Substitutions in a nanobody designed against a Methylobacteriaceae DNA-binding protein

The target, a DNA-binding protein from Methylobacteriaceae or possibly one domain of it: MQNDLTALYGVTIEKEDARRALRMGRDAFDAAVKAGEIPSVRIGKRHKILGAPFRRLVGLEERPAGAPIAA

The starting binder, a nanobody of 124 residues: QVQLQESGGGLVQAGGSLRLSCTVSGRTPSNFTLGWFRQAAGKGREFVAAMIWRSGSPYHTDSVKGRFTISKDSAKNTMYLQMNSLKPEDTAVYYCAHTPKGRIETEESEYDNWGQGTQVTVSS

The site on the target includes strand residues S40, V41, R42, I43 and H47, helix residues V33, K34, A35 and P53, and loop residues V11, T12, G36, E37, P39, G44 and L50. Numbering is sequential along each chain, with no antibody scheme. All structures and binding effects here are model predictions and should not be taken for experimental findings.

Each candidate is made from the best design so far, the incumbent, and compared with it. The first incumbent is the starting nanobody, which cannot be placed on the target with confidence.

We begin with P58A, and predicted binding holds about level. The substitution removes a proline's backbone constraint from the binder's CDR2, and the new alanine only grazes target L50. With no reliable starting pose there are no old contacts to compare, and the starting design remains the incumbent.

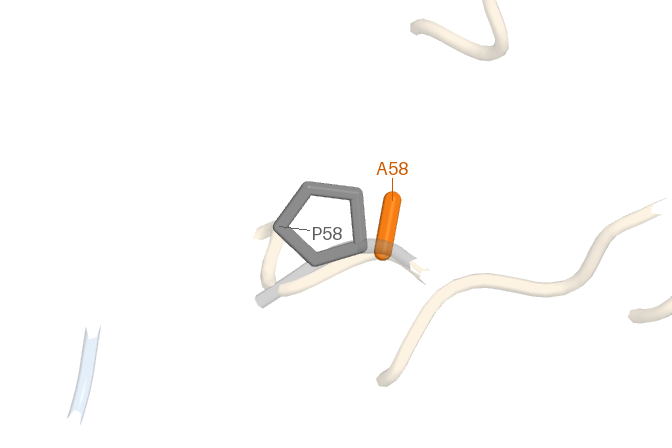
P58A, with no target residue near enough to draw; close-ups show the old side chain in gray, the new one in orange and target residues in blue. Here and below, any dashes link polar atoms that lie close in one sampled model; the discussion ignores those that don't recur across predictions.

For S55D+P58A, predicted affinity improves over the incumbent. In CDR2, D55 brushes target P39, while A58 again grazes L50. Since P58A alone makes little difference, the gain points to the aspartate, either by itself or together with the alanine, though such faint contacts do not explain it. Both substitutions are carried forward.

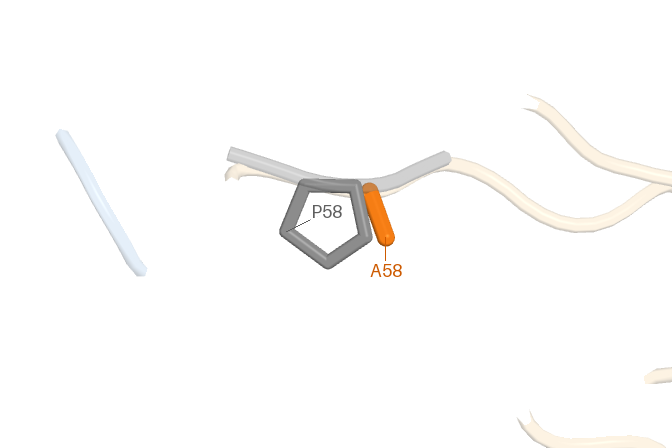
P58A within S55D+P58A, with no target residue near enough to draw.

Against the target, I52P+E107K is predicted to perform far worse than the incumbent, and it has no reliable pose. Beforehand, I52 in CDR2 rests against target P39, and E107 in CDR3 lightly touches target G44. Proline restricts the backbone and removes its amide hydrogen, while lysine reverses a charge near a strand carrying target R42. Either could be responsible, and neither is kept.

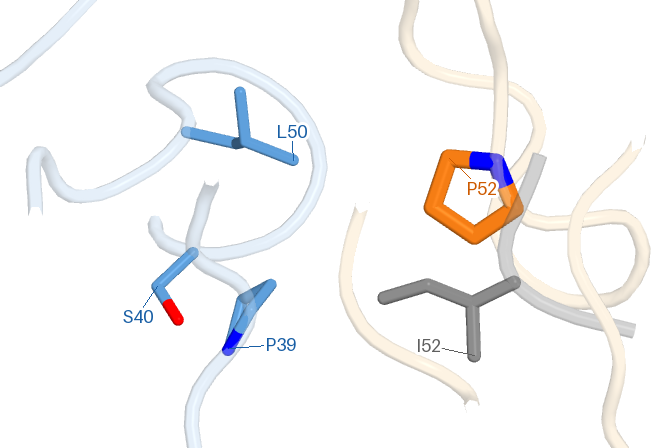
I52P, with target P39, S40 and L50.

Relative to the incumbent, Y59H makes the predicted interaction much weaker. Y59 in CDR2 lies across target V11, T12, V41, I43 and L50, a largely nonpolar patch, whereas the histidine candidate cannot be placed confidently. Histidine is also aromatic, but it is smaller and more polar, so it is probably a poor cover for this surface. The tyrosine stays.

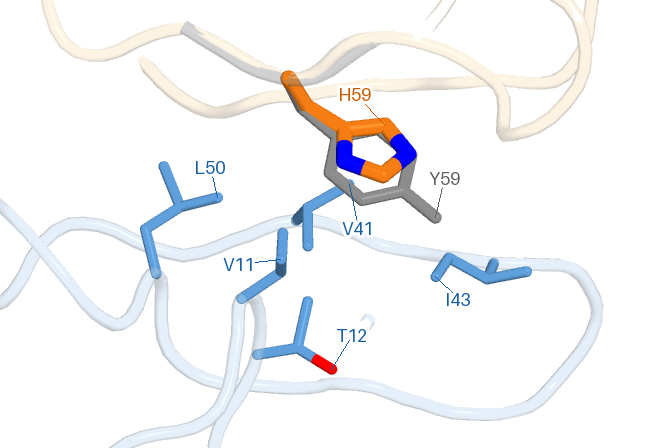
Y59H laid onto the earlier design's pose, with target V11, T12, V41, I43 and L50.

Next comes R103G+I104S in CDR3, and predicted binding worsens sharply. In the incumbent, R103 leans on target H47, close to the like charge of target R42. I104 sits against target V41, and its backbone hydrogen-bonds to the backbone of S40 and R42, much as neighboring strands pair in a sheet. After the substitutions, no dependable pose remains. Trimming both side chains plausibly removes packing and loosens this pairing, but their shares cannot be separated. The candidate is dropped.

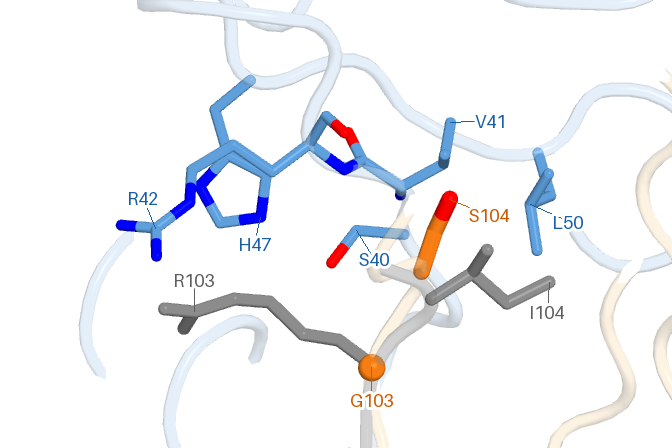
R103G+I104S laid onto the earlier design's pose, with target S40, V41, R42, H47 and L50.

With G102K, predicted affinity rises above that of the incumbent. The CDR3 glycine makes no lasting contact, while the lysine just reaches target A35 and G36, where a helix gives way to a loop. The exposed carbonyls at a helix's C-terminal end often suit a positive charge, and replacing glycine may also steady CDR3. Both explanations are inferences from a light contact. K102 joins the incumbent.

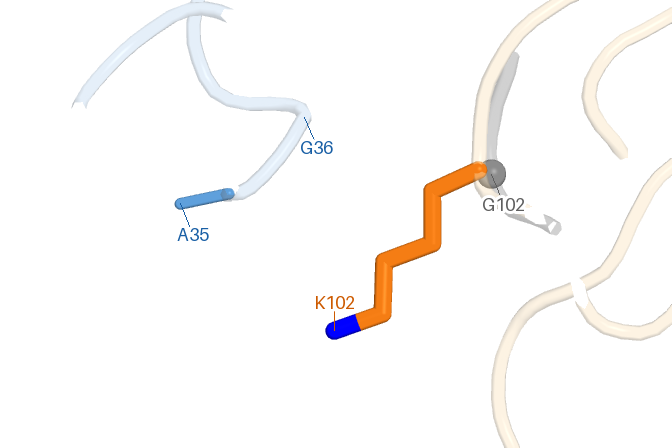
G102K, with target A35 and G36.

The D55I candidate is predicted to perform worse than the incumbent. Isoleucine settles against target P39, which the aspartate only skims, and binder K102 now rests on target A35. The added packing does not account for the loss. Aspartate may help shape the CDR2 turn or suit a position exposed to water, and it stays. More contact need not mean a better design.

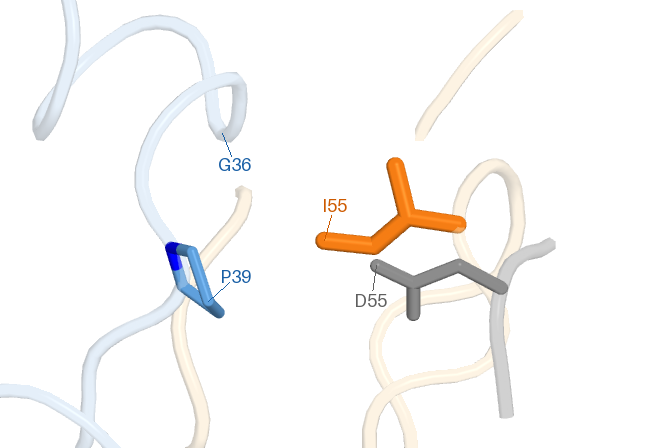
D55I, with target G36 and P39.

Compared with the incumbent, I52M makes the predicted interaction stronger. Both side chains lie against target P39, and binder K102 gains packing on target A35. That same gain accompanies D55I, so it is an unconvincing explanation by itself. Methionine is longer, unbranched and more flexible than isoleucine, and may fit the proline ring more comfortably. M52 is carried forward.

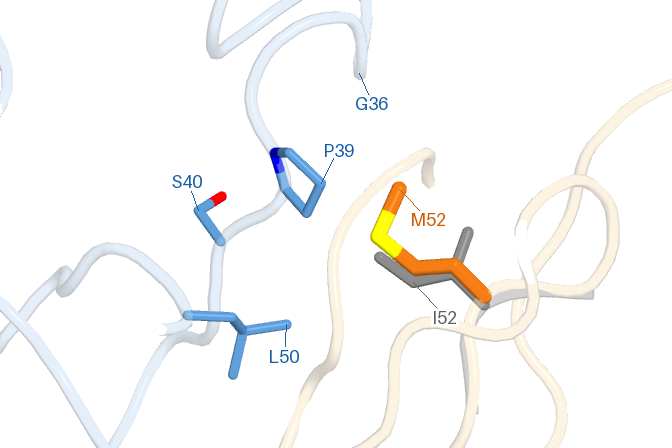
I52M, with target G36, P39, S40 and L50.

Turning to N31S+R103W, predicted binding improves. Position 31 in CDR1 has no persistent contact with either side chain. At 103, tryptophan keeps the contact with target H47, extends to K34 and S40, and removes a positive charge from beside R42, although binder I104 loses its packing on target L50. A broad, neutral ring seems well suited to this basic neighborhood, making R103W the likelier contributor, but it is not tested alone. Both substitutions enter the incumbent.

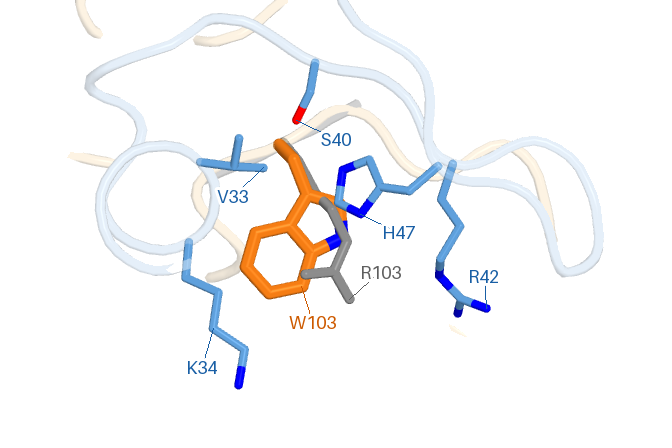
R103W, with target V33, K34, S40, R42 and H47.

For Y59V, predicted affinity falls below that of the incumbent. Tyrosine here covers target T12, V41, I43 and L50, while valine reaches only V41 and L50. Binder T106 in CDR3 also loses its hydrogen bonds to the backbone of target R42. Nonpolar character alone is apparently insufficient: the large ring seems needed to span the patch and may help seat CDR3. Y59 is retained.

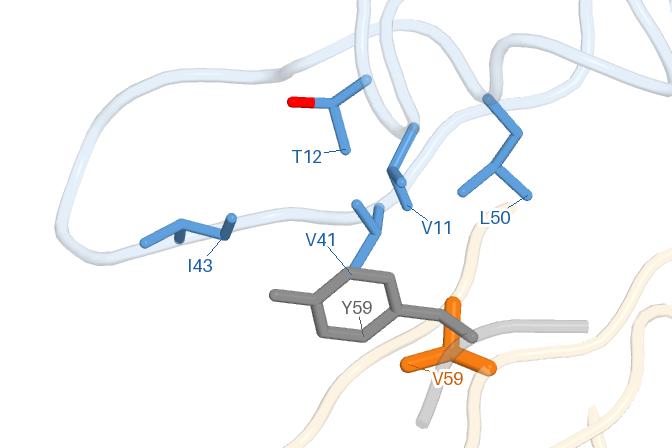
Y59V, with target V11, T12, V41, I43 and L50.

Against the target, P29S is predicted to perform on par with the incumbent. Neither proline nor serine at this CDR1 position stays in contact with the target, which fits the lack of a clear effect. The incumbent is unchanged.

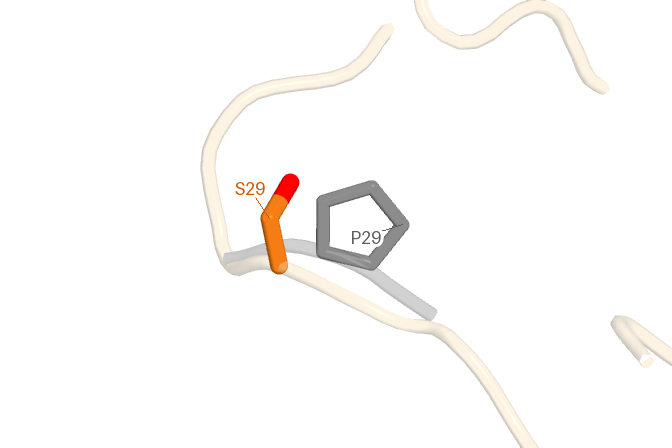
P29S, with no target residue near enough to draw.

Relative to the incumbent, I104P greatly weakens the predicted interaction. The isoleucine packs against target V41 and pairs its backbone with S40 and R42, whereas the proline candidate has no trustworthy pose. Proline cannot donate a backbone hydrogen bond and fits poorly within a paired strand. Together with R103G+I104S, this suggests that the position needs a strand-compatible backbone and perhaps a substantial nonpolar side chain too. I104 stays.

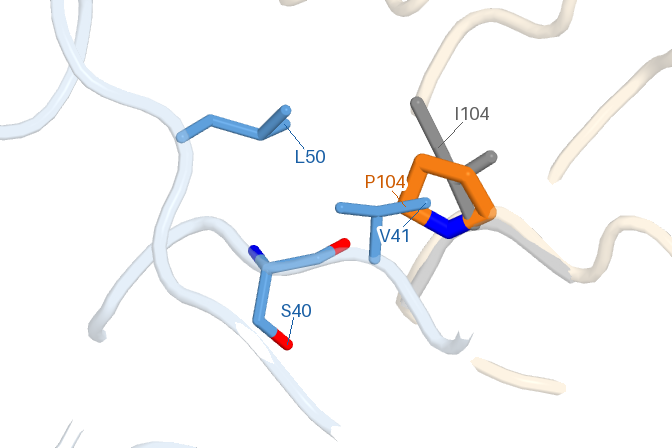
I104P laid onto the earlier design's pose, with target S40, V41 and L50.

Now consider Y59F+W103R, for which predicted binding worsens. Phenylalanine keeps the tyrosine's contacts with target T12, V41, I43 and L50 and adds V11. Arginine keeps H47 but gives up K34 and S40, and it returns a positive charge to the vicinity of R42. Binder I104 regains target L50. The contacts cast suspicion on W103R, in keeping with N31S+R103W, although losing the tyrosine hydroxyl could also matter. Neither substitution is adopted.

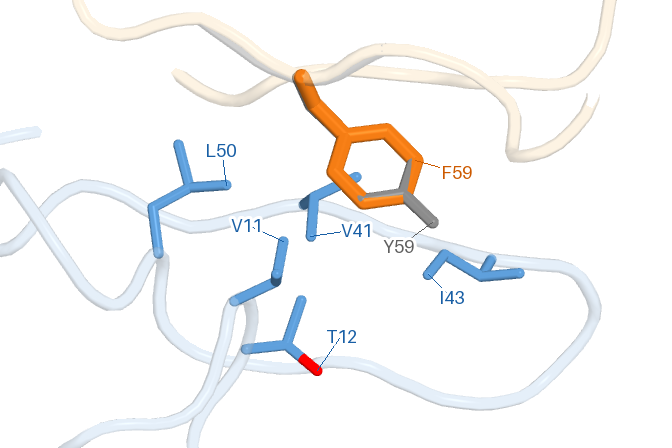
Y59F, with target V11, T12, V41, I43 and L50.

With M52V+K102I, predicted affinity drops far below that of the incumbent. M52 lies against target G36 and P39, and the shorter valine holds no lasting contact. I102 retains target A35 and adds G36, but lacks the lysine's charge. Lost reach at 52, lost charge at 102 or both could underlie the decline, and the incumbent stands.

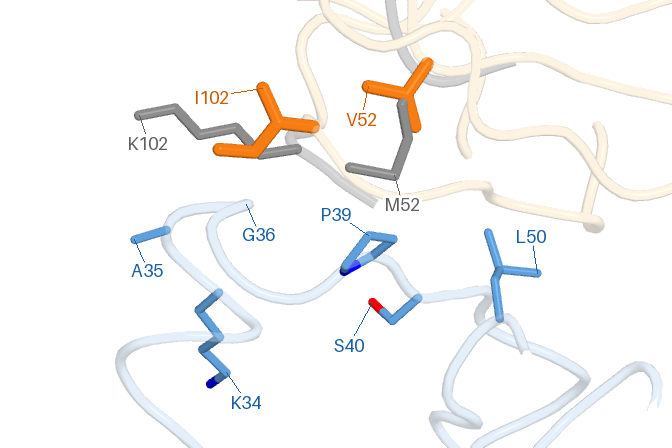
M52V+K102I, with target K34, A35, G36, P39, S40 and L50.

The M52E candidate is predicted to perform worse than the incumbent. Glutamate approaches methionine in length, yet it maintains neither the contact with target G36 nor that with P39. A carboxylate is costly to remove from water, and glycine and proline offer it little in return. This position seems to need nonpolar character as well as reach, so M52 remains.

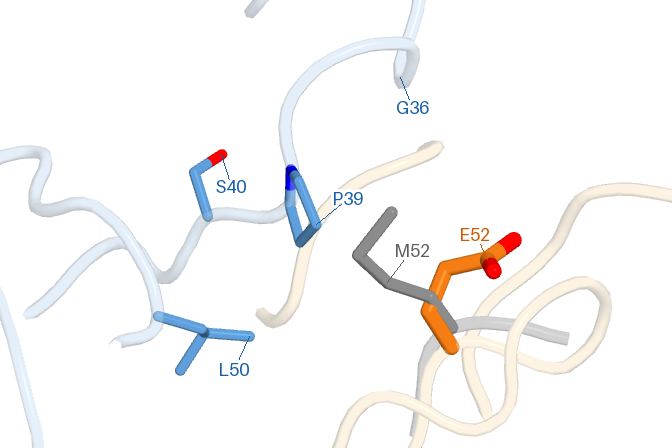
M52E, with target G36, P39, S40 and L50.

Compared with the incumbent, S57L+K102N makes the predicted interaction much weaker. In CDR2, leucine rests on target P53 as serine does. N102 keeps target A35 and adds a hydrogen bond to the backbone of K34. Binder W103 gains packing on target R42, and binder E107 contacts target G44 and hydrogen-bonds to its backbone. However, binder M52 comes away from G36 and P39. The bulkier leucine may displace CDR2, or the lysine's charge may be missed. The pair does not distinguish these possibilities and is set aside.

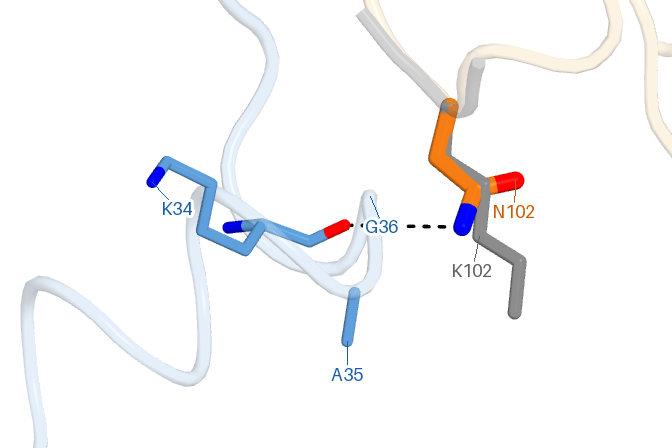
K102N, with target K34, A35 and G36.

For S57A+E110G, predicted binding holds about level. Alanine keeps the serine's contact with target P53 and adds P39, while glycine at 110 in CDR3 gives up the glutamate's salt bridge with target R42. That bridge may be dispensable, or its loss may be offset by the alanine. The incumbent is kept.

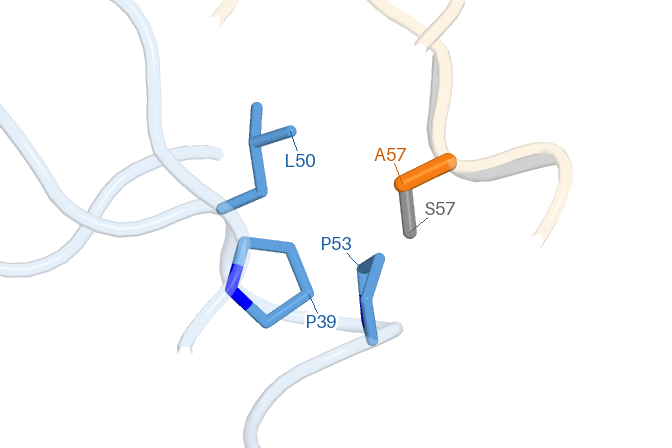
S57A, with target P39, L50 and P53.

The best design overall carries N31S+I52M+S55D+P58A+G102K+R103W. It is predicted to bind far better than the starting nanobody, and its modelled interface is confident.

Its sequence is: QVQLQESGGGLVQAGGSLRLSCTVSGRTPSSFTLGWFRQAAGKGREFVAAMMWRDGSAYHTDSVKGRFTISKDSAKNTMYLQMNSLKPEDTAVYYCAHTPKKWIETEESEYDNWGQGTQVTVSS

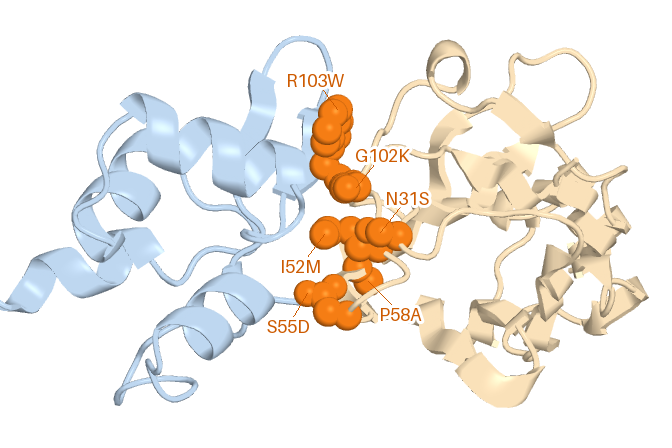
The whole final complex, with the target in pale blue, the binder in pale orange and side chains that differ from the start as orange spheres.

The predictions favor a binder that pairs CDR3 with the target's S40 to R42 strand and covers the nonpolar surface beside it. Binder I104 and T106 supply the backbone hydrogen bonds, with I104 also resting on V41, so this stretch should stay strand-compatible and free of proline. Position 59 favors a large aromatic ring over target T12, V41, I43 and L50. Tyrosine does better than histidine or valine, and phenylalanine remains unresolved. Position 52 favors methionine, long and nonpolar, against target G36 and P39. Glutamate fares worse there, as do the pairs containing valine or proline.

Near target K34, S40 and H47, the predictions lean toward tryptophan over arginine at binder 103, though only paired substitutions support this. They favor lysine at 102 beside target A35, aspartate over isoleucine at 55, and tentatively a small residue at 57 against target P53. Binder R54 hydrogen-bonds to the backbone of target G36, E105 and E110 form salt bridges with target R42, and K101 sits near that same positive charge, but none of these is tested alone. Above all, the predictions favor preserving the strand pairing and the coverage by Y59 and M52, since extra contacts elsewhere are no guarantee of a better design.